Mutations in a minibinder against a Bacillus Rhs protein

The target is the type IV secretion protein Rhs from Bacillus, possibly a single domain of it.

Target sequence: MAGSVNATKMNKLKNAIQNNIFSVDELSEISKKMSDLGITKEYNEALIKLDFGKYLRGLIDDPPTAMRNPHAHHILFKKGLGQKQKILVQEGQEILRKHGIEPIIGEENLVWAPNTVIGQF

Starting minibinder: SRRRRNAFLLIIFFYFIYVALRKGFSWDRVEEFKREAFGDESLRETIRDFRREYGFDEEIDRELDAFLRAFNARDKDSLRRRAERILELLLQ

The two are predicted to dock like this:
Amino acid sequence: MAGSVNATKMNKLKNAIQNNIFSVDELSEISKKMSDLGITKEYNEALIKLDFGKYLRGLIDDPPTAMRNPHAHHILFKKGLGQKQKILVQEGQEILRKHGIEPIIGEENLVWAPNTVIGQF
Amino acid sequence: SRRRRNAFLLIIFFYFIYVALRKGFSWDRVEEFKREAFGDESLRETIRDFRREYGFDEEIDRELDAFLRAFNARDKDSLRRRAERILELLLQ
């Protein structure tokens, strides 16, 4: 009931963020509000689902034209692998946010990187 | 484990230094982050945990020593450069 309404509102928020509607200060206030409401985990889970290519194109210059199959790449982990790493990633992200550094959506953590071979993974 | 936590959070600390000092944050912010992440443990102790957890080549080891020296000297420019270099080496 409440979860269903929260999920819909969370998805709308995620899409608004993806479309660069909010300033850096507004994003910081949103993160603070999510923490105050005790739903930072749900917020982070929504943020990792962003189309970061679309987000980054609205945030910084387009990728170099010579870069093959550019994609948005996180310098620092957006999520952990395995249970223990997830907890440590969450702890690190909380400390960063406390100091005004957005870990998942902060432009400092996002760069264009090439995919050197199409269809190869 | 405390060793594995310290080793991982040290990576977060390198990232914090990289971002924060490029933004002109004060040394007080650096010490606040360190205390929040590692409590009363010295940076030397956390680097020791990092070395034990991940192992290294000679280049990362030299950069860790330089990072520790820059921290002890409160040399923000060197600290930022060392943090950036360590991150580059860890991510390759």

All structures and binding outcomes here come from computation, and none is an experimental measurement.

The first variant combines Arg5→Val and Phe33→His. In the starting design, Arg5 on helix 1 lies against target Leu88 and forms a salt bridge with target Glu91, while Phe33 on helix 2 rests on the target's Ile95, Leu96 and His99. The variant is expected to be a much weaker binder, so the starting sequence remains the working design. Its position on the target is too uncertain to read contacts from. Valine cannot form the salt bridge and histidine is polar for such a greasy patch, so either change could be responsible.

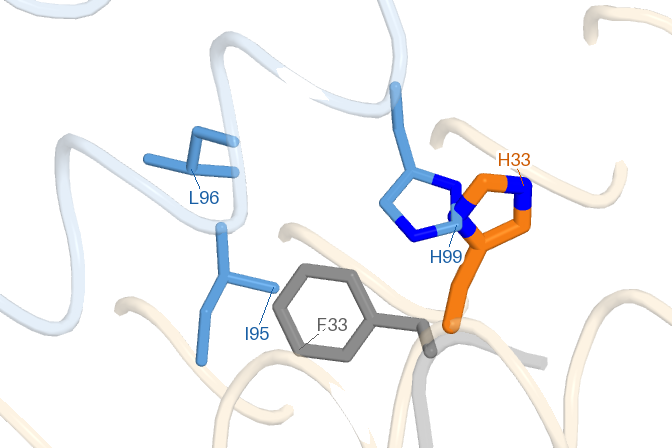
Phe33→His by target Ile95, Leu96 and His99, with the variant overlaid on the earlier pose; close-ups show the old side chain in gray, the new one in orange and target residues in blue. These views use one predicted model apiece and draw its polar contacts as dashes; the text goes by what most predictions agree on, which may be fewer bonds.

Next come Ile11→Gln and Tyr15→Phe, both on helix 1. Ile11 only grazes target Leu76. Tyr15 sits among the target's Ile75, Leu76, Leu96 and Asn109 and hydrogen-bonds to the Asn109 backbone. The pair is predicted to strengthen binding, and both mutations enter the working design. Gln11 stays marginal, while Phe15 gives up the hydrogen bond, keeps the packing and adds target Glu108. A plain aromatic ring may suit this largely nonpolar site better, though the two mutations are not tested separately.

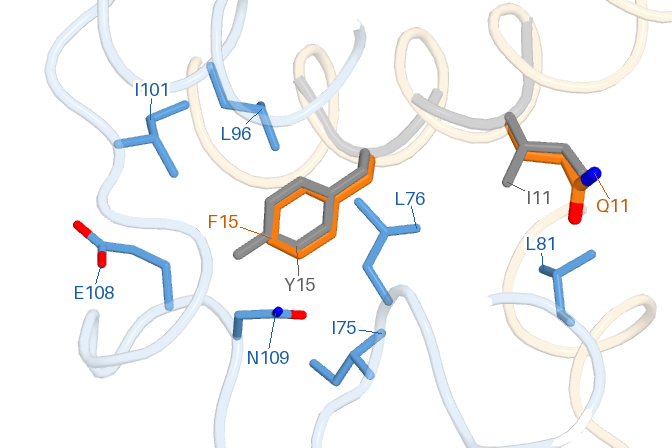
Tyr15→Phe and Ile11→Gln, with target Ile75, Leu76, Leu96, Glu108 and Asn109.

Arg4→Val and Phe15→Ser alter an arginine that brushes target Leu88 and the ring that spans the target from Ile75 to Asn109. Together they are predicted to diminish binding sharply. Val4 is as peripheral as the arginine, and Ser15 retains only target Leu76. The binder's Gln11 picks up target Phe77, but that probably cannot offset the space left by the ring.

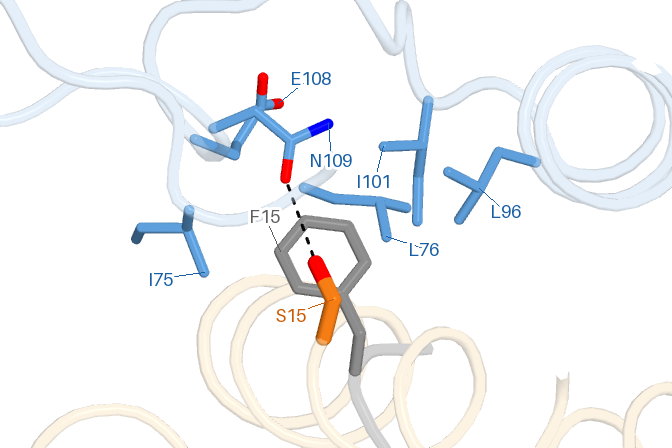
Phe15→Ser, with target Ile75, Leu76, Leu96, Glu108 and Asn109.

The same positions change in Arg4→Tyr and Phe15→Arg, again starting from a light touch on target Leu88 and a well-surrounded ring. A much weaker binder is expected. Tyr4 gains packing on target Lys84 and Leu88. Arg15 hydrogen-bonds to the backbone of target Ile75 and lies along Ile75, Leu76 and Phe77, but leaves Leu96, Glu108 and Asn109. A long, charged side chain seems a poor substitute for the ring, even with a hydrogen bond.

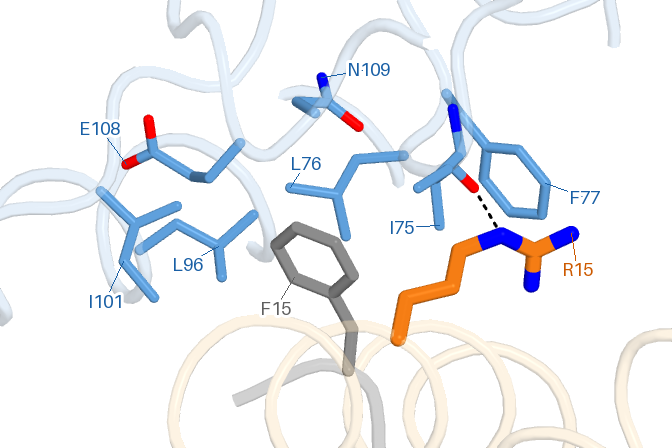
Phe15→Arg, with target Ile75, Leu76, Phe77, Leu96 and Asn109.

Leu9→Gln and Lys23→Ile also fall on helix 1. Leu9 skims the target's Leu88, Glu91 and Gly92, and Lys23 both packs against and forms a salt bridge with target Glu108. The mutations are predicted to weaken binding greatly, and no reliable pose emerges. Isoleucine cannot pair with a glutamate, which is a plausible cause, but the polar substitution at position 9 may contribute.

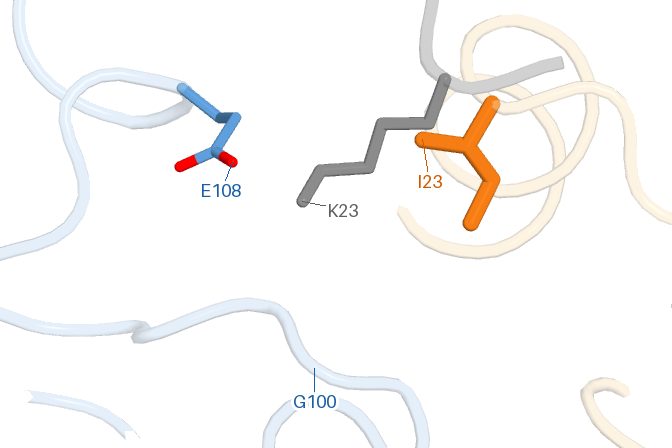
Lys23→Ile by target Gly100 and Glu108, with the variant overlaid on the earlier pose.

Ala37→Phe on helix 2 accompanies Leu91→Ile on helix 5. The original residues are barely in reach of target Ile95 and Ile75, respectively. This variant is expected to be a far weaker binder. Phe37 settles on Ile95, while Ile91 leaves Ile75 for faint contact with target Ile118 and Gln120. Elsewhere on the binder, Phe33 loses Ile95 and Arg29 loses its hydrogen bond to the backbone of target His99. The added ring may crowd helix 2, although the change on helix 5 could also matter.

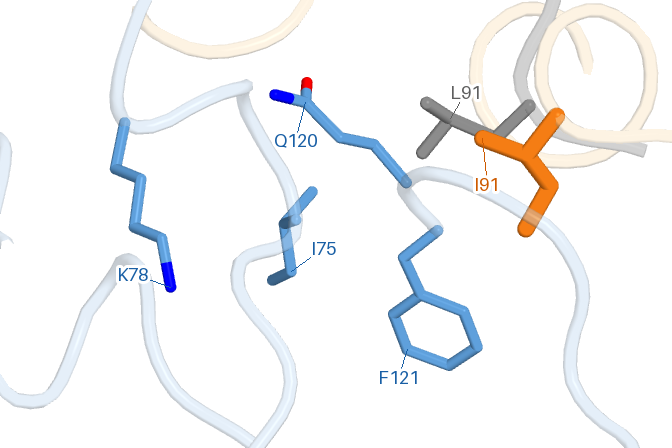
Leu91→Ile, with target Ile75, Lys78, Gln120 and Phe121.

Phe15→Asp replaces the ring beside target Ile75, Leu76 and Leu96, and Glu36→Ser shortens a helix 2 residue that touches target Ile95 and hydrogen-bonds to target His99. The combination is predicted to diminish binding severely. Ser36 keeps the hydrogen bond but not the packing, Asp15 reaches only Leu76, and the binder's Arg4 ends up near the like-charged target Lys84. A small acid is probably ill suited to a nonpolar site bordered by the target's own Glu108.

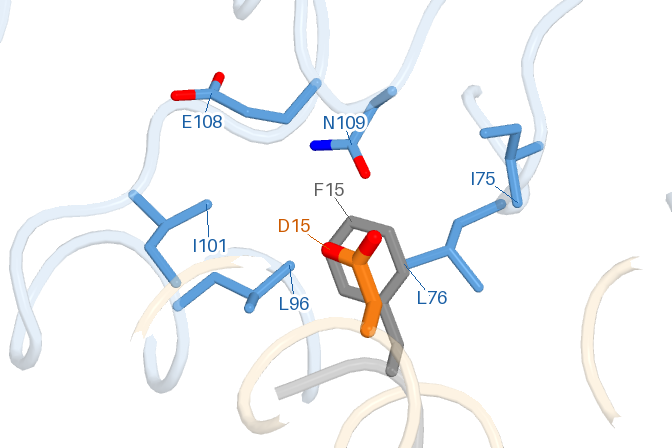
Phe15→Asp, with target Ile75, Leu76, Leu96, Glu108 and Asn109.

Leu9→Phe and Gln11→Met modify residues at the edge, one skimming target Leu88, Glu91 and Gly92 and the other target Leu76. Predicted binding is essentially unchanged, and neither mutation is kept. Phe9 lies firmly on the target's Glu91, Gly92 and Ile95, and Met11 reaches target Phe121. The binder's Phe15 gains target Ile101, while its Ile12 loses Gly92. Extra hydrophobic contact at the rim evidently need not bring a net gain.

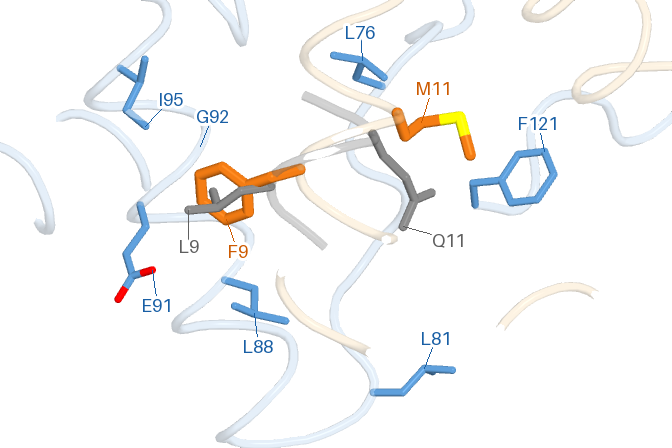
Leu9→Phe and Gln11→Met, with target Leu76, Glu91, Gly92, Ile95 and Phe121.

Phe8→Leu and Phe16→Ser remove two rings from helix 1. Phe8 covers the target's Phe77, Leu88 and Val89, and Phe16 covers its Leu96, His99 and Ile101. The result is expected to be a much weaker binder, and its placement is uncertain. Serine is the more drastic substitution and would probably leave a hydrophobic patch uncovered, but leucine at position 8 cannot be cleared of blame.

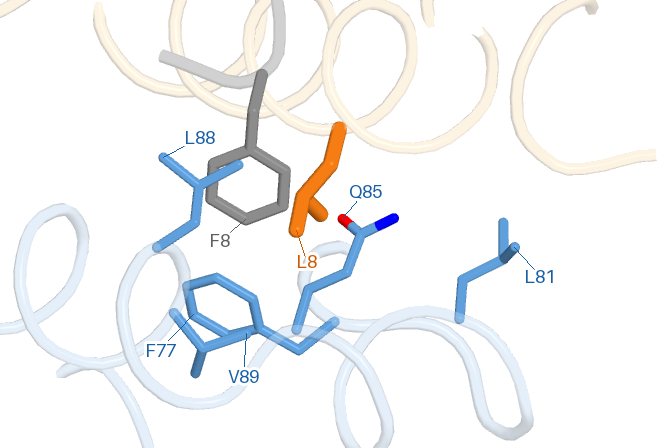
Phe8→Leu, with target Phe77, Leu88 and Val89.

Phe8→Ile changes that same ring over target Phe77, Leu88 and Val89, this time alongside Glu84→Gln, at a helix 5 position with no consistent target contact. These mutations are predicted to boost binding, and both join the working design. Ile8 keeps Leu88 and Val89 and trades Phe77 for target Gln85. Gln84 packs against target Phe121 and hydrogen-bonds to its backbone, and the binder's Leu91 now rests on target Ile75. Position 8 thus appears not to need a ring. The neutral amide may help helix 5 approach the target, but the gain cannot be assigned to either mutation alone.

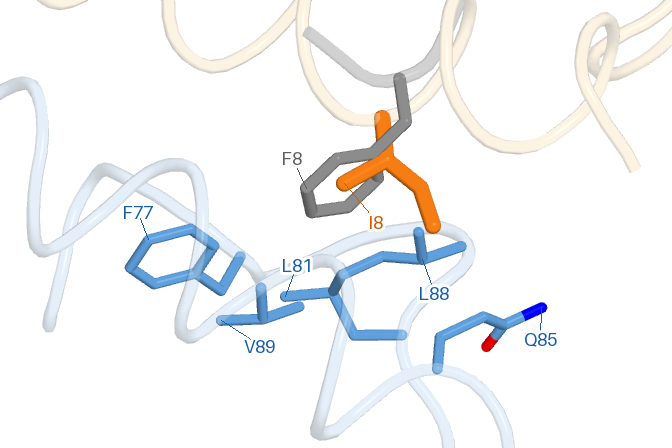
Phe8→Ile, with target Phe77, Gln85, Leu88 and Val89.

Another variant pairs Ile12→Leu with Glu36→Leu. Ile12 nestles against target Leu76, Gly92 and Leu96. Glu36 now lies along target Ile95 and Lys98, with a salt bridge to Lys98 and a hydrogen bond to target His99. The pair is predicted to weaken binding drastically, leaving no dependable pose. Leucine at position 36 can make neither polar interaction, and at position 12 its different branching may fit poorly against the glycine.

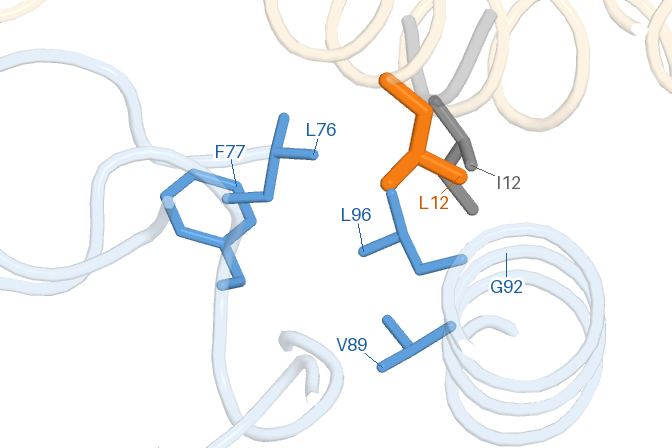
Ile12→Leu, with target Leu76, Gly92 and Leu96.

Arg5→Pro takes away the side chain that meets target Leu88 and Glu91, while Phe25→Met changes a loop residue in slight contact with target His99. The variant is expected to be a weaker binder. Pro5 has no lasting contact and Met25 remains marginal, although the binder's Ile8 gains target Phe77. The lost salt bridge and packing are likely causes, and proline may also disturb helix 1.

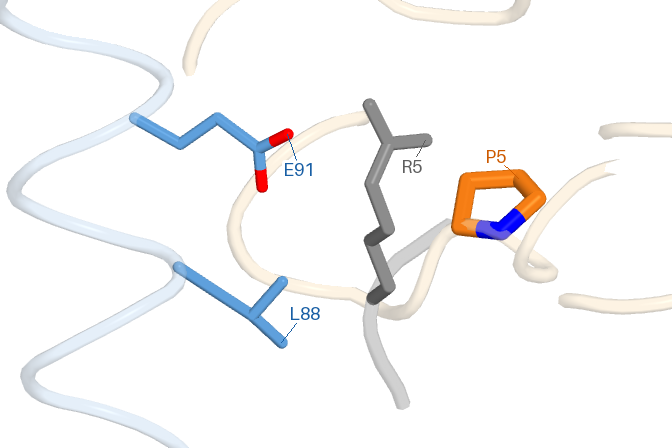
Arg5→Pro, with target Leu88 and Glu91.

Phe33→Leu and Glu88→Leu involve the ring on target Ile95, Leu96 and His99 and a helix 5 glutamate lying against target Phe121. They are predicted to diminish binding greatly. Leu33 holds only His99, and the binder's new Leu88 scarcely reaches Phe121. Its Phe16 gains Ile95, but Ile8 loses target Val89, Ile12 loses Leu96 and Arg29 loses a hydrogen bond to His99. Such scattered losses suggest that the whole binder shifts, perhaps because leucine cannot fill the ring's place.

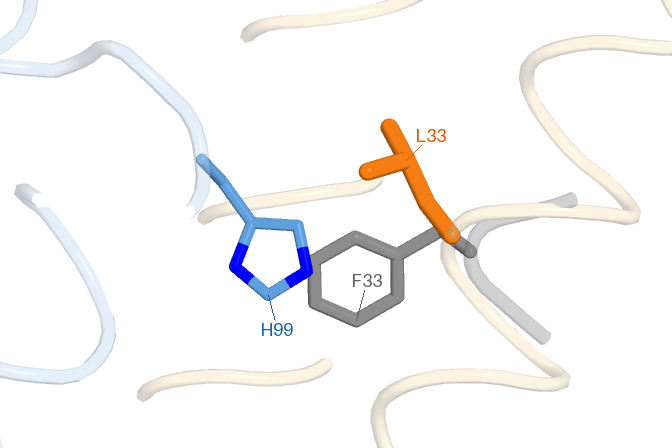
Phe33→Leu by target His99, with the old binder overlaid on the new pose.

In Arg5→Ala with Gln11→Glu, the arginine again starts on target Leu88 and Glu91, and the glutamine brushes the target's Leu76, Phe77 and Lys79. A weaker binder is expected. Ala5 still touches Leu88 but has no salt bridge, and Glu11 only grazes Leu76, without pairing with Lys79. Since alanine suits helices, the result hints that the bridge to Glu91 has value of its own, though the new charge at position 11 may share the cost.

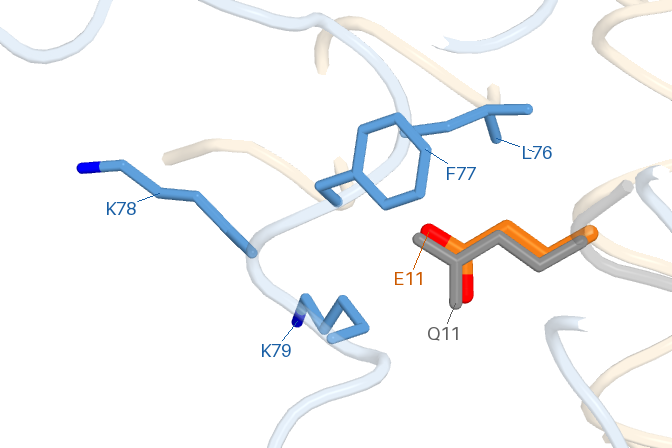
Gln11→Glu, with target Leu76, Phe77 and Lys79.

Phe33→Met again replaces the ring over target Ile95, Leu96 and His99, now with Leu90→Val at a helix 5 position that makes no regular target contact. This is predicted to weaken binding heavily, and the pose is unreliable. Flexible methionine may be unable to reproduce the ring's broad, flat surface, consistent with the histidine and leucine variants. Valine could also unsettle the binder's own fold.

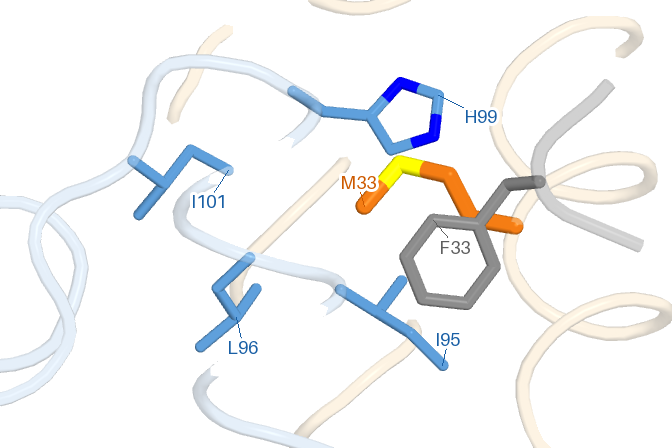
Phe33→Met, with target Ile95, Leu96, His99 and Ile101.

Ile12→Gly and Phe15→Trp shrink the residue against target Leu76, Gly92 and Leu96 and enlarge its neighbor against target Ile75, Leu76, Leu96, Glu108 and Asn109. The variant is expected to be a far weaker binder and cannot be placed with confidence. Glycine removes the packing and tends to destabilize helices, while tryptophan may be too bulky. Either could suffice.

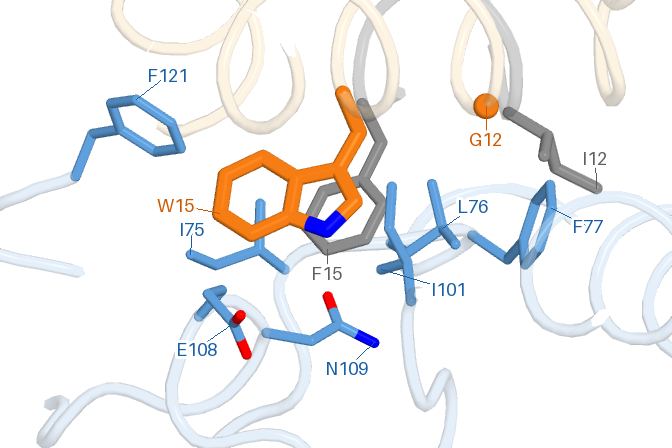
Phe15→Trp and Ile12→Gly, with target Ile75, Leu76, Phe77, Glu108 and Asn109.

Gln11→Asn and Glu88→Gly shorten one residue that skims target Leu76, Phe77 and Lys79 and another that leans on target Phe121. The pair is predicted to diminish binding. Asn11 keeps just a faint touch on Leu76, and Gly88 loses Phe121. Both replacements also favor helices less than the originals, which may add to the cost of the lost contacts.

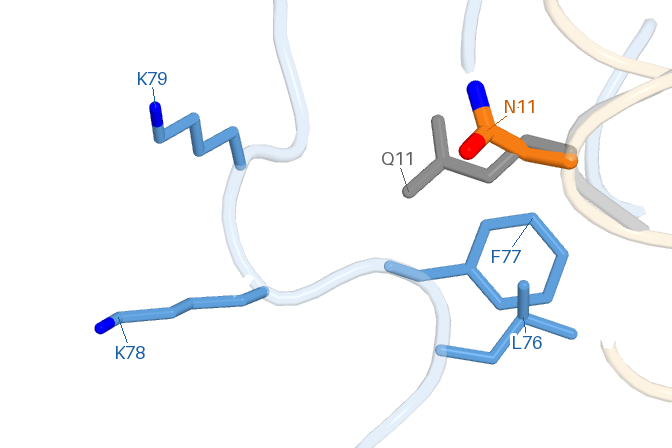
Gln11→Asn, with target Leu76, Phe77 and Lys79.

The best design overall carries Phe8→Ile, Ile11→Gln, Tyr15→Phe and Glu84→Gln. It is expected to be a much stronger binder than the starting design, and its interface is predicted with confidence.

Final sequence: SRRRRNAILLQIFFFFIYVALRKGFSWDRVEEFKREAFGDESLRETIRDFRREYGFDEEIDRELDAFLRAFNARDKDSLRRRAQRILELLLQ

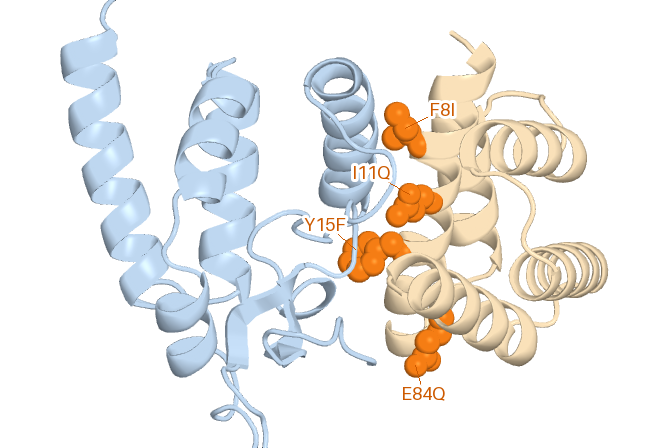
The final complex, with the target in pale blue, the binder in pale orange and the side chains that differ from the start as orange spheres.

The predictions favor a hydrophobic core supplied by binder helices 1 and 2. On helix 1, that means Ile8 against target Leu88 and Val89, Ile12 against target Leu76, Gly92 and Leu96, Phe15 between target Ile75 and Asn109, and Phe16 and Val19 near target Ile101. On helix 2, they favor Phe33 over target Ile95, Leu96 and His99. Around this core they favor complementary charges, with binder Arg5, Lys23 and Glu36 meeting target Glu91, Glu108 and Lys98, and with binder Arg29 hydrogen-bonding to target His99. Helix 5 extends the interface, placing Gln84 and Glu88 on target Phe121, and Leu87 and Leu91 on target Ile75.

The predictions disfavor small or charged residues at position 15, replacements for Phe33, the loss of salt bridges, and glycine or proline in the contacting helices. Added bulk at binder positions 4, 9 and 37 makes new contacts without a predicted gain. Because every variant changes two residues, these preferences are inferences, best supported at positions 15 and 33, where several different substitutions agree.